Antibody Fv edits against a Bacillota zinc finger protein

The target was an acetyl-CoA carboxylase zinc finger domain-containing protein from Bacillota, possibly a single domain of it. The site comprised short strands and the loops around them.

Target sequence: MKEKQLSLFKLLKFNKNPDKEIPENIHLEKNQLWCPYCSNIVVFVRDKRLGVKKCPICSITINDYWVKKVNHLV

Starting Fv: VH: QVQLQESGPGLVKPSQTLSLTCSFSGFSLDLSGISIGWIRQPSGKGLEWLAYITYFGFEFYNPSLKSRLTISKDTSKNQVSLKITSVTAADTAVYFCARIYVNSFDYWGQGTLVTVSS VL: DIQMTQSTSSLSASVGDRVTITCRASQRIFKFLAWYQQKPGKAVKLLIYYASRLQSGVPSRFSGSGSGTDYTLTISSLQQEDFATYFCQQGQSLPFTFGQGTKLEIK

Computed backbone of the complex, before any changes:
């Protein structure tokens, strides 16, 4: 399954909403993002094959709506 | 006060399913950013992460155990469960549950020994 | 998978000594590195998270440092209760992985 399809598959498989905000006691440093699916602080790493940055835990891309929303990237 | 405690069968026969329960108190799994995971340690050996489950119920598994693992939660009982199918002697270990906060296991249970024996 | 290597499996020291335990990751882990203390019959205790942050309730004689692939745990003045096994753990990616441990023994 391709990584874009895997990310969508994980969301649909879980039938659950991701985190909608970063917990108040979480402080992100430079280059850190909150992953709303893993509930962890992560450094998104560029996928060599696809060229897009992805969460190293769950493979969600940096272009995901909720990744952008919770981290104020849009 | 944060506490976690594992319960399990103690002894399981090969090929059966190992079922473990983590009961916790002093926090709720309805807090954002909190997850519960399972780690095991064979006698005299290192620690191996098995799985974790998030507040919203997203499940993450160690691929080395492939599809033998199932993690689930019951928020109303403050419990998280782990099942391991088709056990062998290699699954003999002390099993820990632990709370995950910010990429780390910040509180652990005492562990429960599970022996797989024919 | 990210492999975590603790090059020393056991270390002898005396009360009052400064002790350093090292941990190497097989690739960059961006300071997502934790240190744990394990004693027989006791729950595992988190000491340090995010490479250098001290967990609540942990004595200040414990400290952590490092970046990239190389990380250290330091105990500035060893106490009797510090004789235990110490593990590092990376939280950068799944599977979460641990070092094999360093047993700290009385000299």

Structures and effects on binding were all computed predictions, and none was measured. Numbering runs sequentially along each chain. Binder residues are labelled heavy or light, and unlabelled residues belong to the target.

1. Light Phe30→Tyr added a hydroxyl to a ring resting on target Val43. Predicted binding was about the same, and the starting Fv remained the parent sequence. Tyrosine kept that contact, and its hydroxyl apparently added little.

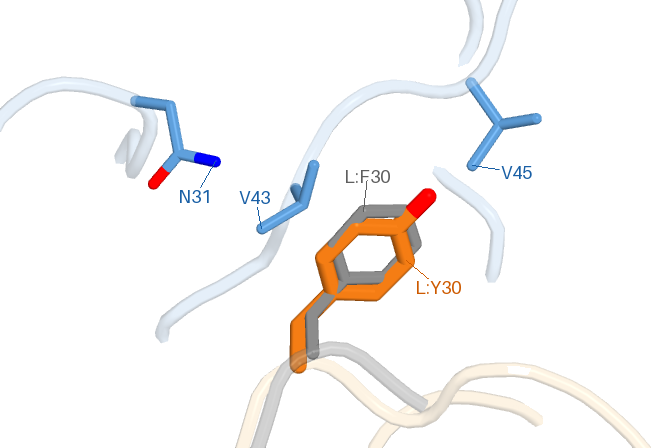
Light Phe30→Tyr near Val43 and Val45, with the old side chain gray, the new one orange and target residues blue. Only one of the repeated predictions is pictured each time, with dashes for its possible hydrogen bonds; the text goes by what most predictions agree on, which may be fewer bonds.

2. Heavy Tyr52→Ala came with light Ser93→Ala. The tyrosine had hydrogen-bonded to Asn40 and the Cys38 backbone, while the serine touched Pro56. The pair was far inferior by the score and was dropped. The binder could not be placed reliably. Losing the tyrosine's bulk and hydrogen bonds was a plausible cause, but neither edit was tested alone.

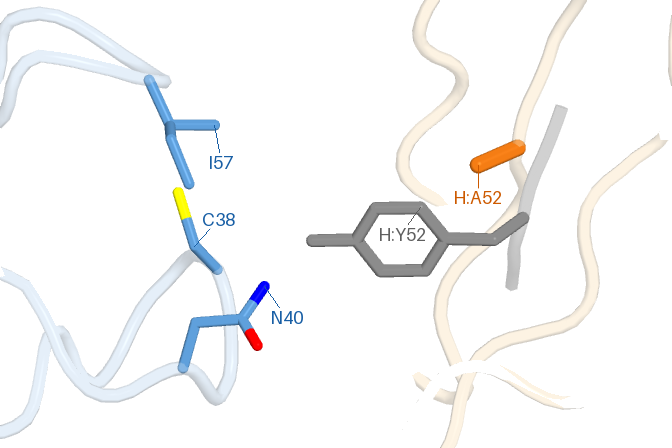
Heavy Tyr52→Ala near Cys38, Asn40 and Ile57.

3. Heavy Phe58→His changed a ring lying against Phe14, Lys16, Asn17, Pro18 and Tyr37. The score hardly moved, so the parent sequence stood. Histidine touched Lys16 and Tyr37 and hydrogen-bonded to the Tyr37 backbone, perhaps offsetting the lost packing.

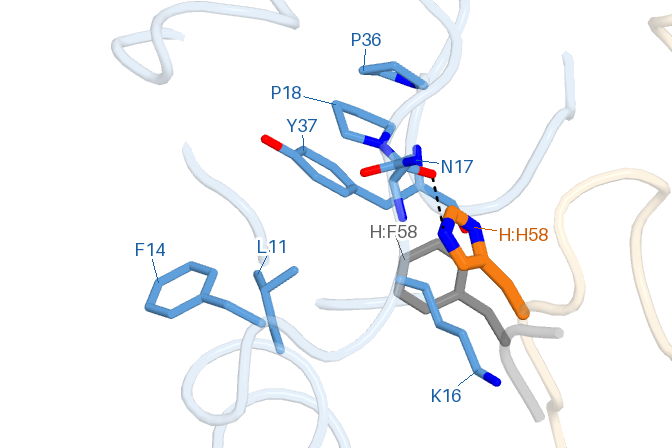
Heavy Phe58→His near Phe14, Lys16, Pro18 and Tyr37.

4. Light Gln92→Phe replaced a side chain that only grazed Val43, Val45, Pro56 and Ile57. The variant was predicted to bind more tightly and became the parent sequence. The ring settled on Val45 and Pro56, probably covering this nonpolar patch better than the polar amide had. Elsewhere, heavy Phe56 lost touch with Asn17.

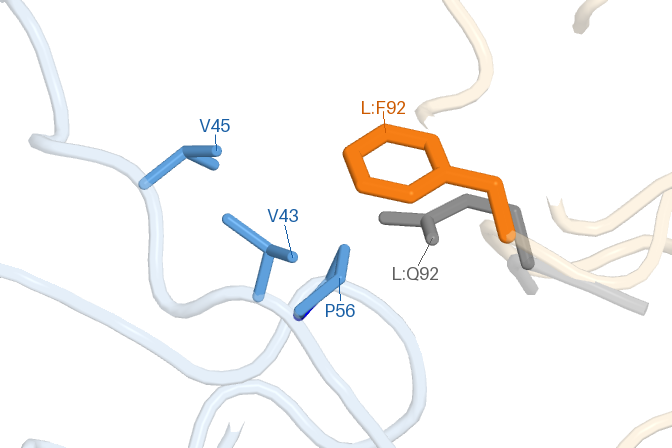
Light Gln92→Phe near Val43, Val45 and Pro56.

5. Heavy Phe56→Lys put a flexible, charged side chain where a ring had touched Pro18. It was superior by the score and was carried forward. Lysine only brushed the loop from Lys16 to Asp19, so direct contacts did not explain the gain. Easier solvation or distant attraction to Asp19 may have contributed.

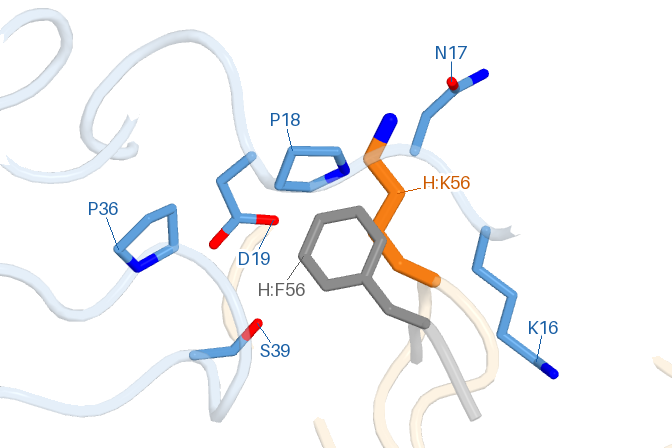
Heavy Phe56→Lys near Lys16, Asn17, Pro18 and Asp19.

6. Light Arg53→Leu replaced the salt-bridge partner of Glu29. Predicted binding was essentially unchanged, and the edit was not kept. Leucine found no lasting contact, suggesting that the bridge contributed little net stability, as is common for exposed ion pairs.

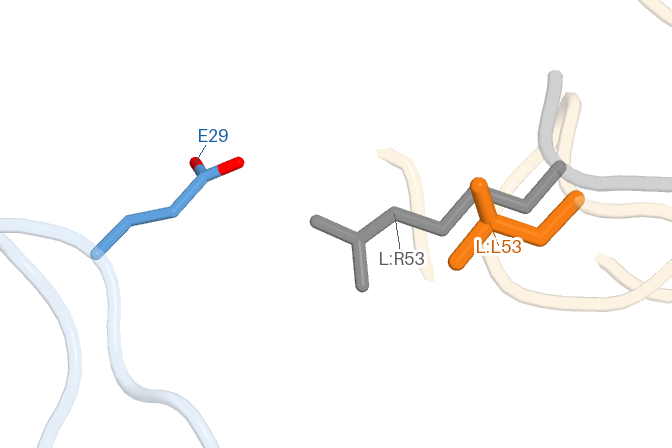
Light Arg53→Leu near Glu29.

7. Heavy Phe58→His was paired with light Phe92→Gln. The heavy ring had contacted Lys16, Asn17, Pro18 and Tyr37, and the light ring Val45 and Pro56. Predicted to bind more weakly, the pair was discarded. Histidine again bonded to the Tyr37 backbone, while glutamine touched Pro56 but lost Val45. Steps 3 and 4 pointed to the light edit as the likelier cause.

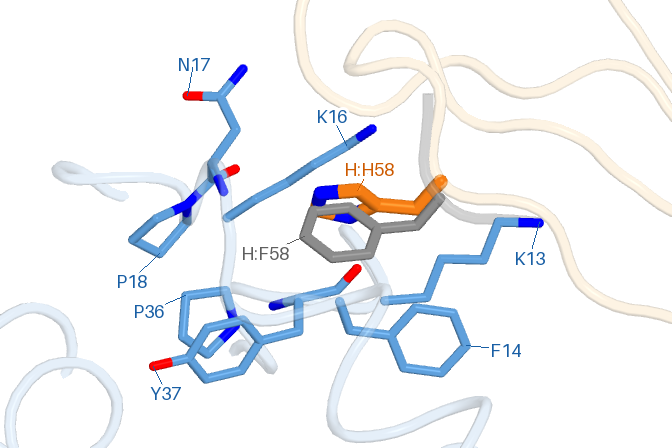
Heavy Phe58→His near Phe14, Asn17, Pro18 and Tyr37.

8. Heavy Phe60→Arg and light Phe32→His changed rings that lay on Cys38 and Cys58, and on Ile41, Val42 and Val43, respectively. The result was predicted to bind far more weakly and was set aside. Arginine hydrogen-bonded to the Tyr37 backbone, and histidine only skimmed Ile41 and Val43. Both nonpolar patches lost cover, the probable cause, though each edit's share was unknown.

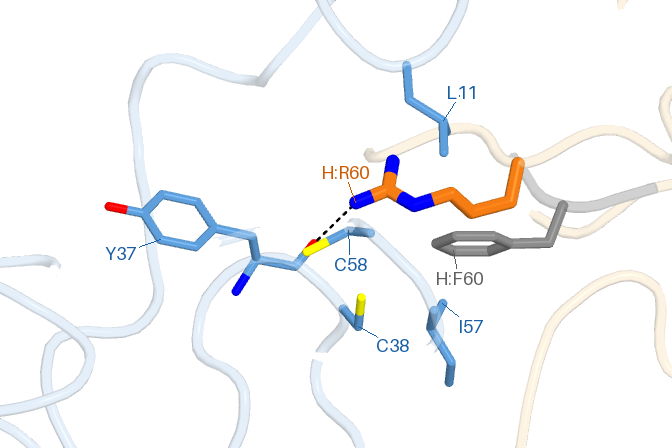
Heavy Phe60→Arg near Tyr37, Cys38 and Cys58.

9. Heavy Tyr52→Arg exchanged the residue bonded to Asn40 and the Cys38 backbone. It scored level with the parent sequence, which stayed in place. In a shifted pose, arginine bonded to the backbones of Cys38 and Ser39, and heavy Lys56 formed a salt bridge with Asp19. These gains may have balanced packing lost by heavy Thr54 and heavy Tyr55.

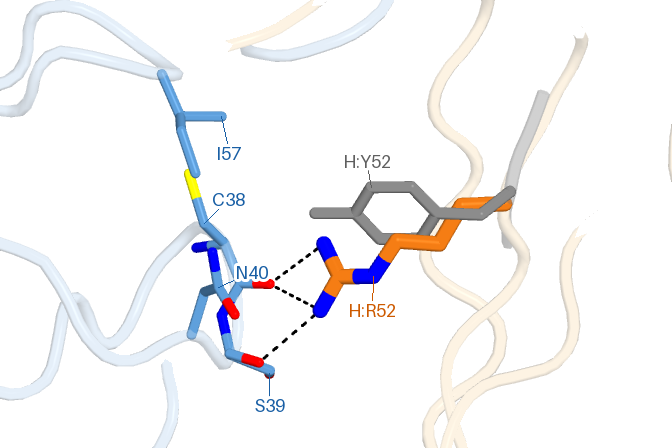
Heavy Tyr52→Arg near Cys38, Ser39 and Asn40.

10. Heavy Gly33→Met added a side chain where glycine had made glancing contact with Pro23, Trp34 and Ser39. This proved inferior by the score, and glycine was retained. Methionine reached Asp19 and Pro23, but heavy Ser32 lost its own contact with Pro23. The added bulk may have displaced that neighbour or strained a loop shape suited to glycine.

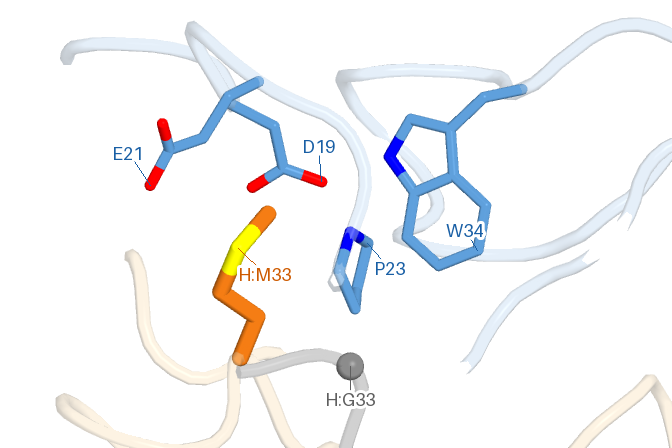
Heavy Gly33→Met near Asp19, Pro23 and Trp34.

11. Heavy Phe60→Leu swapped the ring on Cys38 and Cys58 for a branched side chain. No clear change in binding was predicted, and phenylalanine stayed. Leucine covered both cysteines and Ile57, which suggested that hydrophobic character mattered more here than aromaticity.

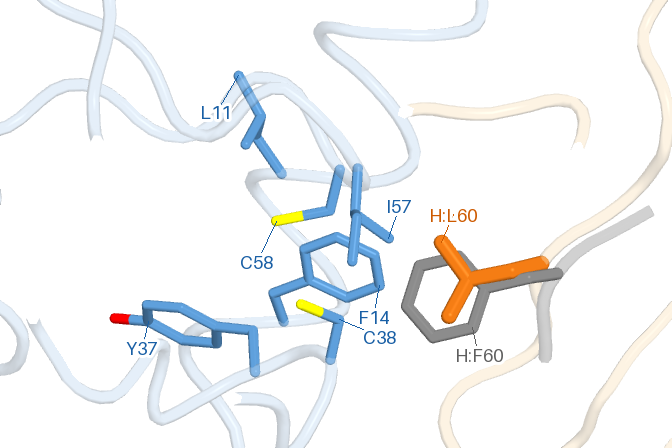
Heavy Phe60→Leu near Cys38, Ile57 and Cys58.

12. Heavy Tyr55→Leu accompanied light Phe92→Leu. The tyrosine had hydrogen-bonded to Asp19 and leaned on it and Ser39, while the phenylalanine covered Val45 and Pro56. The variant was inferior by the score and went no further. Heavy Leu55 held no stable contact, and light Leu92 reached only Pro56. Either loss could have accounted for the decline.

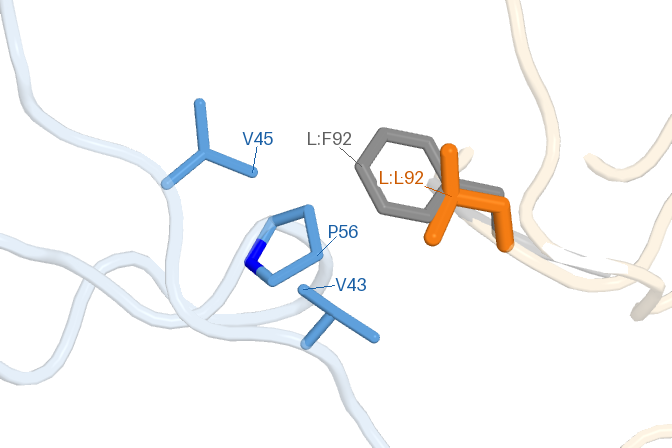
Light Phe92→Leu near Val43, Val45 and Pro56.

13. Heavy Phe58→Leu removed the ring beside Lys16, Asn17, Pro18 and Tyr37. The score was comparable, leaving the parent sequence as it was. The pose moved, placing leucine against Asn15 and Cys38. Heavy Tyr52 lost its bond to Cys38, while heavy Lys56 gained a salt bridge with Asp19, so this region seemed able to trade contacts.

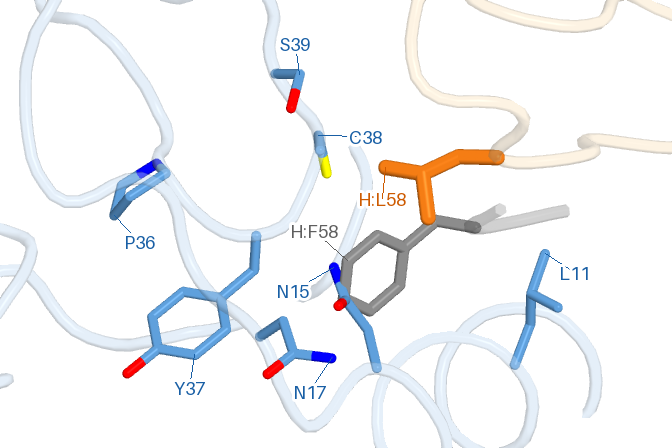
Heavy Phe58→Leu near Asn15, Tyr37 and Cys38.

14. Heavy Val102→Ile enlarged a residue touching Ile41, and light Phe92→Gln replaced the ring on Val45 and Pro56. This variant was predicted to bind more weakly, and neither edit was kept. Isoleucine met Ile26 instead, glutamine made only faint contact, and light Phe32 lost Val43. The reversal of step 4 was probably enough to explain the result, leaving the isoleucine's effect uncertain.

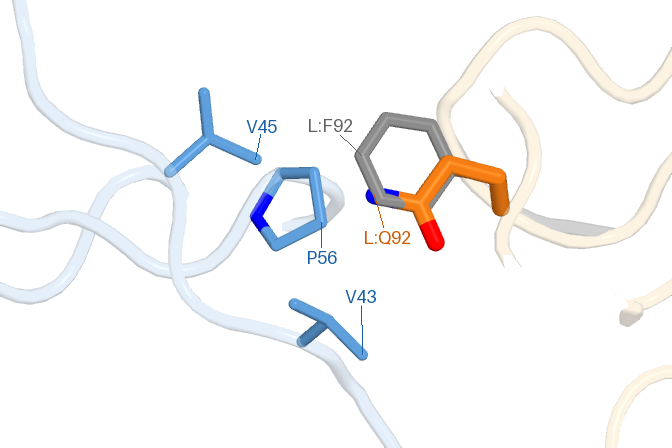
Light Phe92→Gln near Val43, Val45 and Pro56.

15. Heavy Leu31→Thr altered a residue with no persistent target contact, and light Leu94→Ile one that rested on Ile57. Together they were superior by the score, and both entered the parent sequence. Threonine likewise held no contact, and isoleucine remained on Ile57. The contacts did not explain the gain, and neither edit could be credited alone.

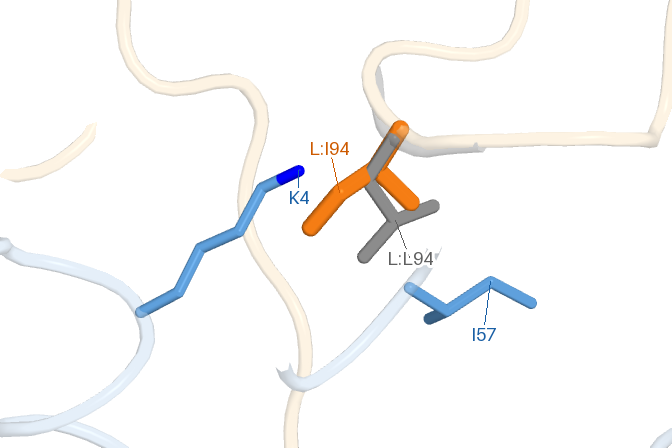
Light Leu94→Ile near Lys4 and Ile57.

16. Light Ile94→Tyr placed an aromatic ring at the position touching Ile57. The Fv was predicted to bind more weakly, so isoleucine stayed. Tyrosine contacted Leu8 and Ile57, and its backbone hydrogen-bonded to that of Pro56. Light Ser93 traded packing on Pro56 for a hydrogen bond, and light Phe32 lost Val42. The larger ring may have disturbed the fit of its neighbours.

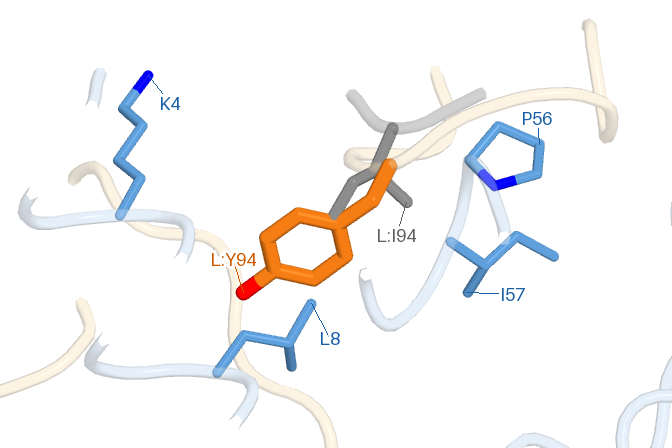
Light Ile94→Tyr near Leu8, Pro56 and Ile57.

17. Heavy Phe58→Gly was combined with light Phe30→Leu. The heavy ring had touched Leu11, Lys16, Asn17, Pro18 and Tyr37, and the light ring Val43 and Val45. The combination came out inferior by the score and was rejected. Glycine merely grazed Lys13, and leucine kept only Val43. Lost packing was the likely cause, though the two edits could not be separated.

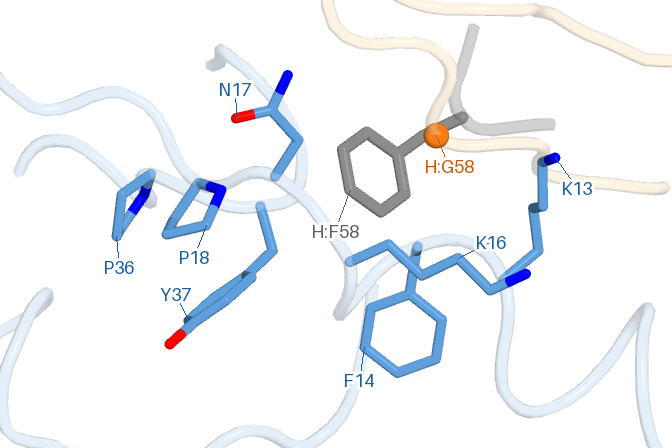
Heavy Phe58→Gly near Lys13, Lys16, Pro18 and Tyr37.

The best design was the parent sequence from step 15, carrying heavy Leu31→Thr, heavy Phe56→Lys, light Gln92→Phe and light Leu94→Ile. It was far superior to the start by the score, and its interface was predicted with moderate confidence.

Final Fv: VH: QVQLQESGPGLVKPSQTLSLTCSFSGFSLDTSGISIGWIRQPSGKGLEWLAYITYKGFEFYNPSLKSRLTISKDTSKNQVSLKITSVTAADTAVYFCARIYVNSFDYWGQGTLVTVSS VL: DIQMTQSTSSLSASVGDRVTITCRASQRIFKFLAWYQQKPGKAVKLLIYYASRLQSGVPSRFSGSGSGTDYTLTISSLQQEDFATYFCQQGFSIPFTFGQGTKLEIK

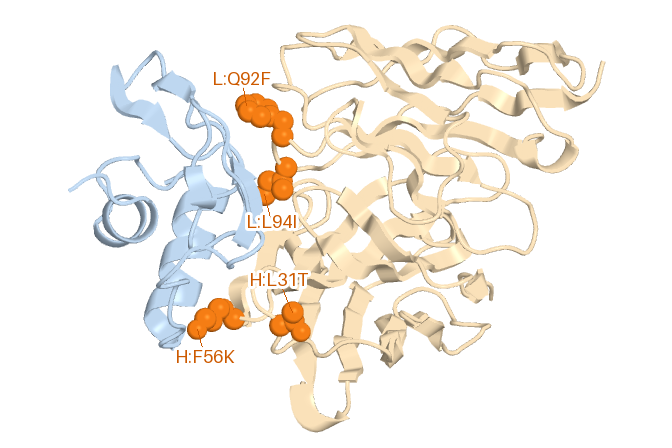
The final complex, with the target pale blue, the binder pale orange and side chains that differ from the start as orange spheres.

Overall, the predictions favored nonpolar cover over target Ile41 to Val43, Val45, Pro56 to Cys58, and Cys38. The clearest preference was phenylalanine at light 92, spanning Val45 and Pro56. Around it, the best design kept phenylalanine at light 30 and light 32, and isoleucine at light 94. Heavy 60 accepted either phenylalanine or leucine.

The modelled polar contacts centred on target Cys38 to Ile41, held by heavy Asn103, which was never varied, and by a large hydrogen-bond donor at heavy 52, either tyrosine or arginine. Nearby, heavy Tyr55 bonded to Asp19, lysine was favored over phenylalanine at heavy 56, and heavy 58 tolerated phenylalanine, histidine or leucine. The salt bridge from light 53 appeared dispensable.

The predictions disfavored methionine at heavy 33 and tyrosine at light 94, although both made new contacts. On the less direct evidence of paired edits, they also argued against polar residues at heavy 60 and light 32, and against cutting heavy 52 or heavy 58 down to alanine or glycine.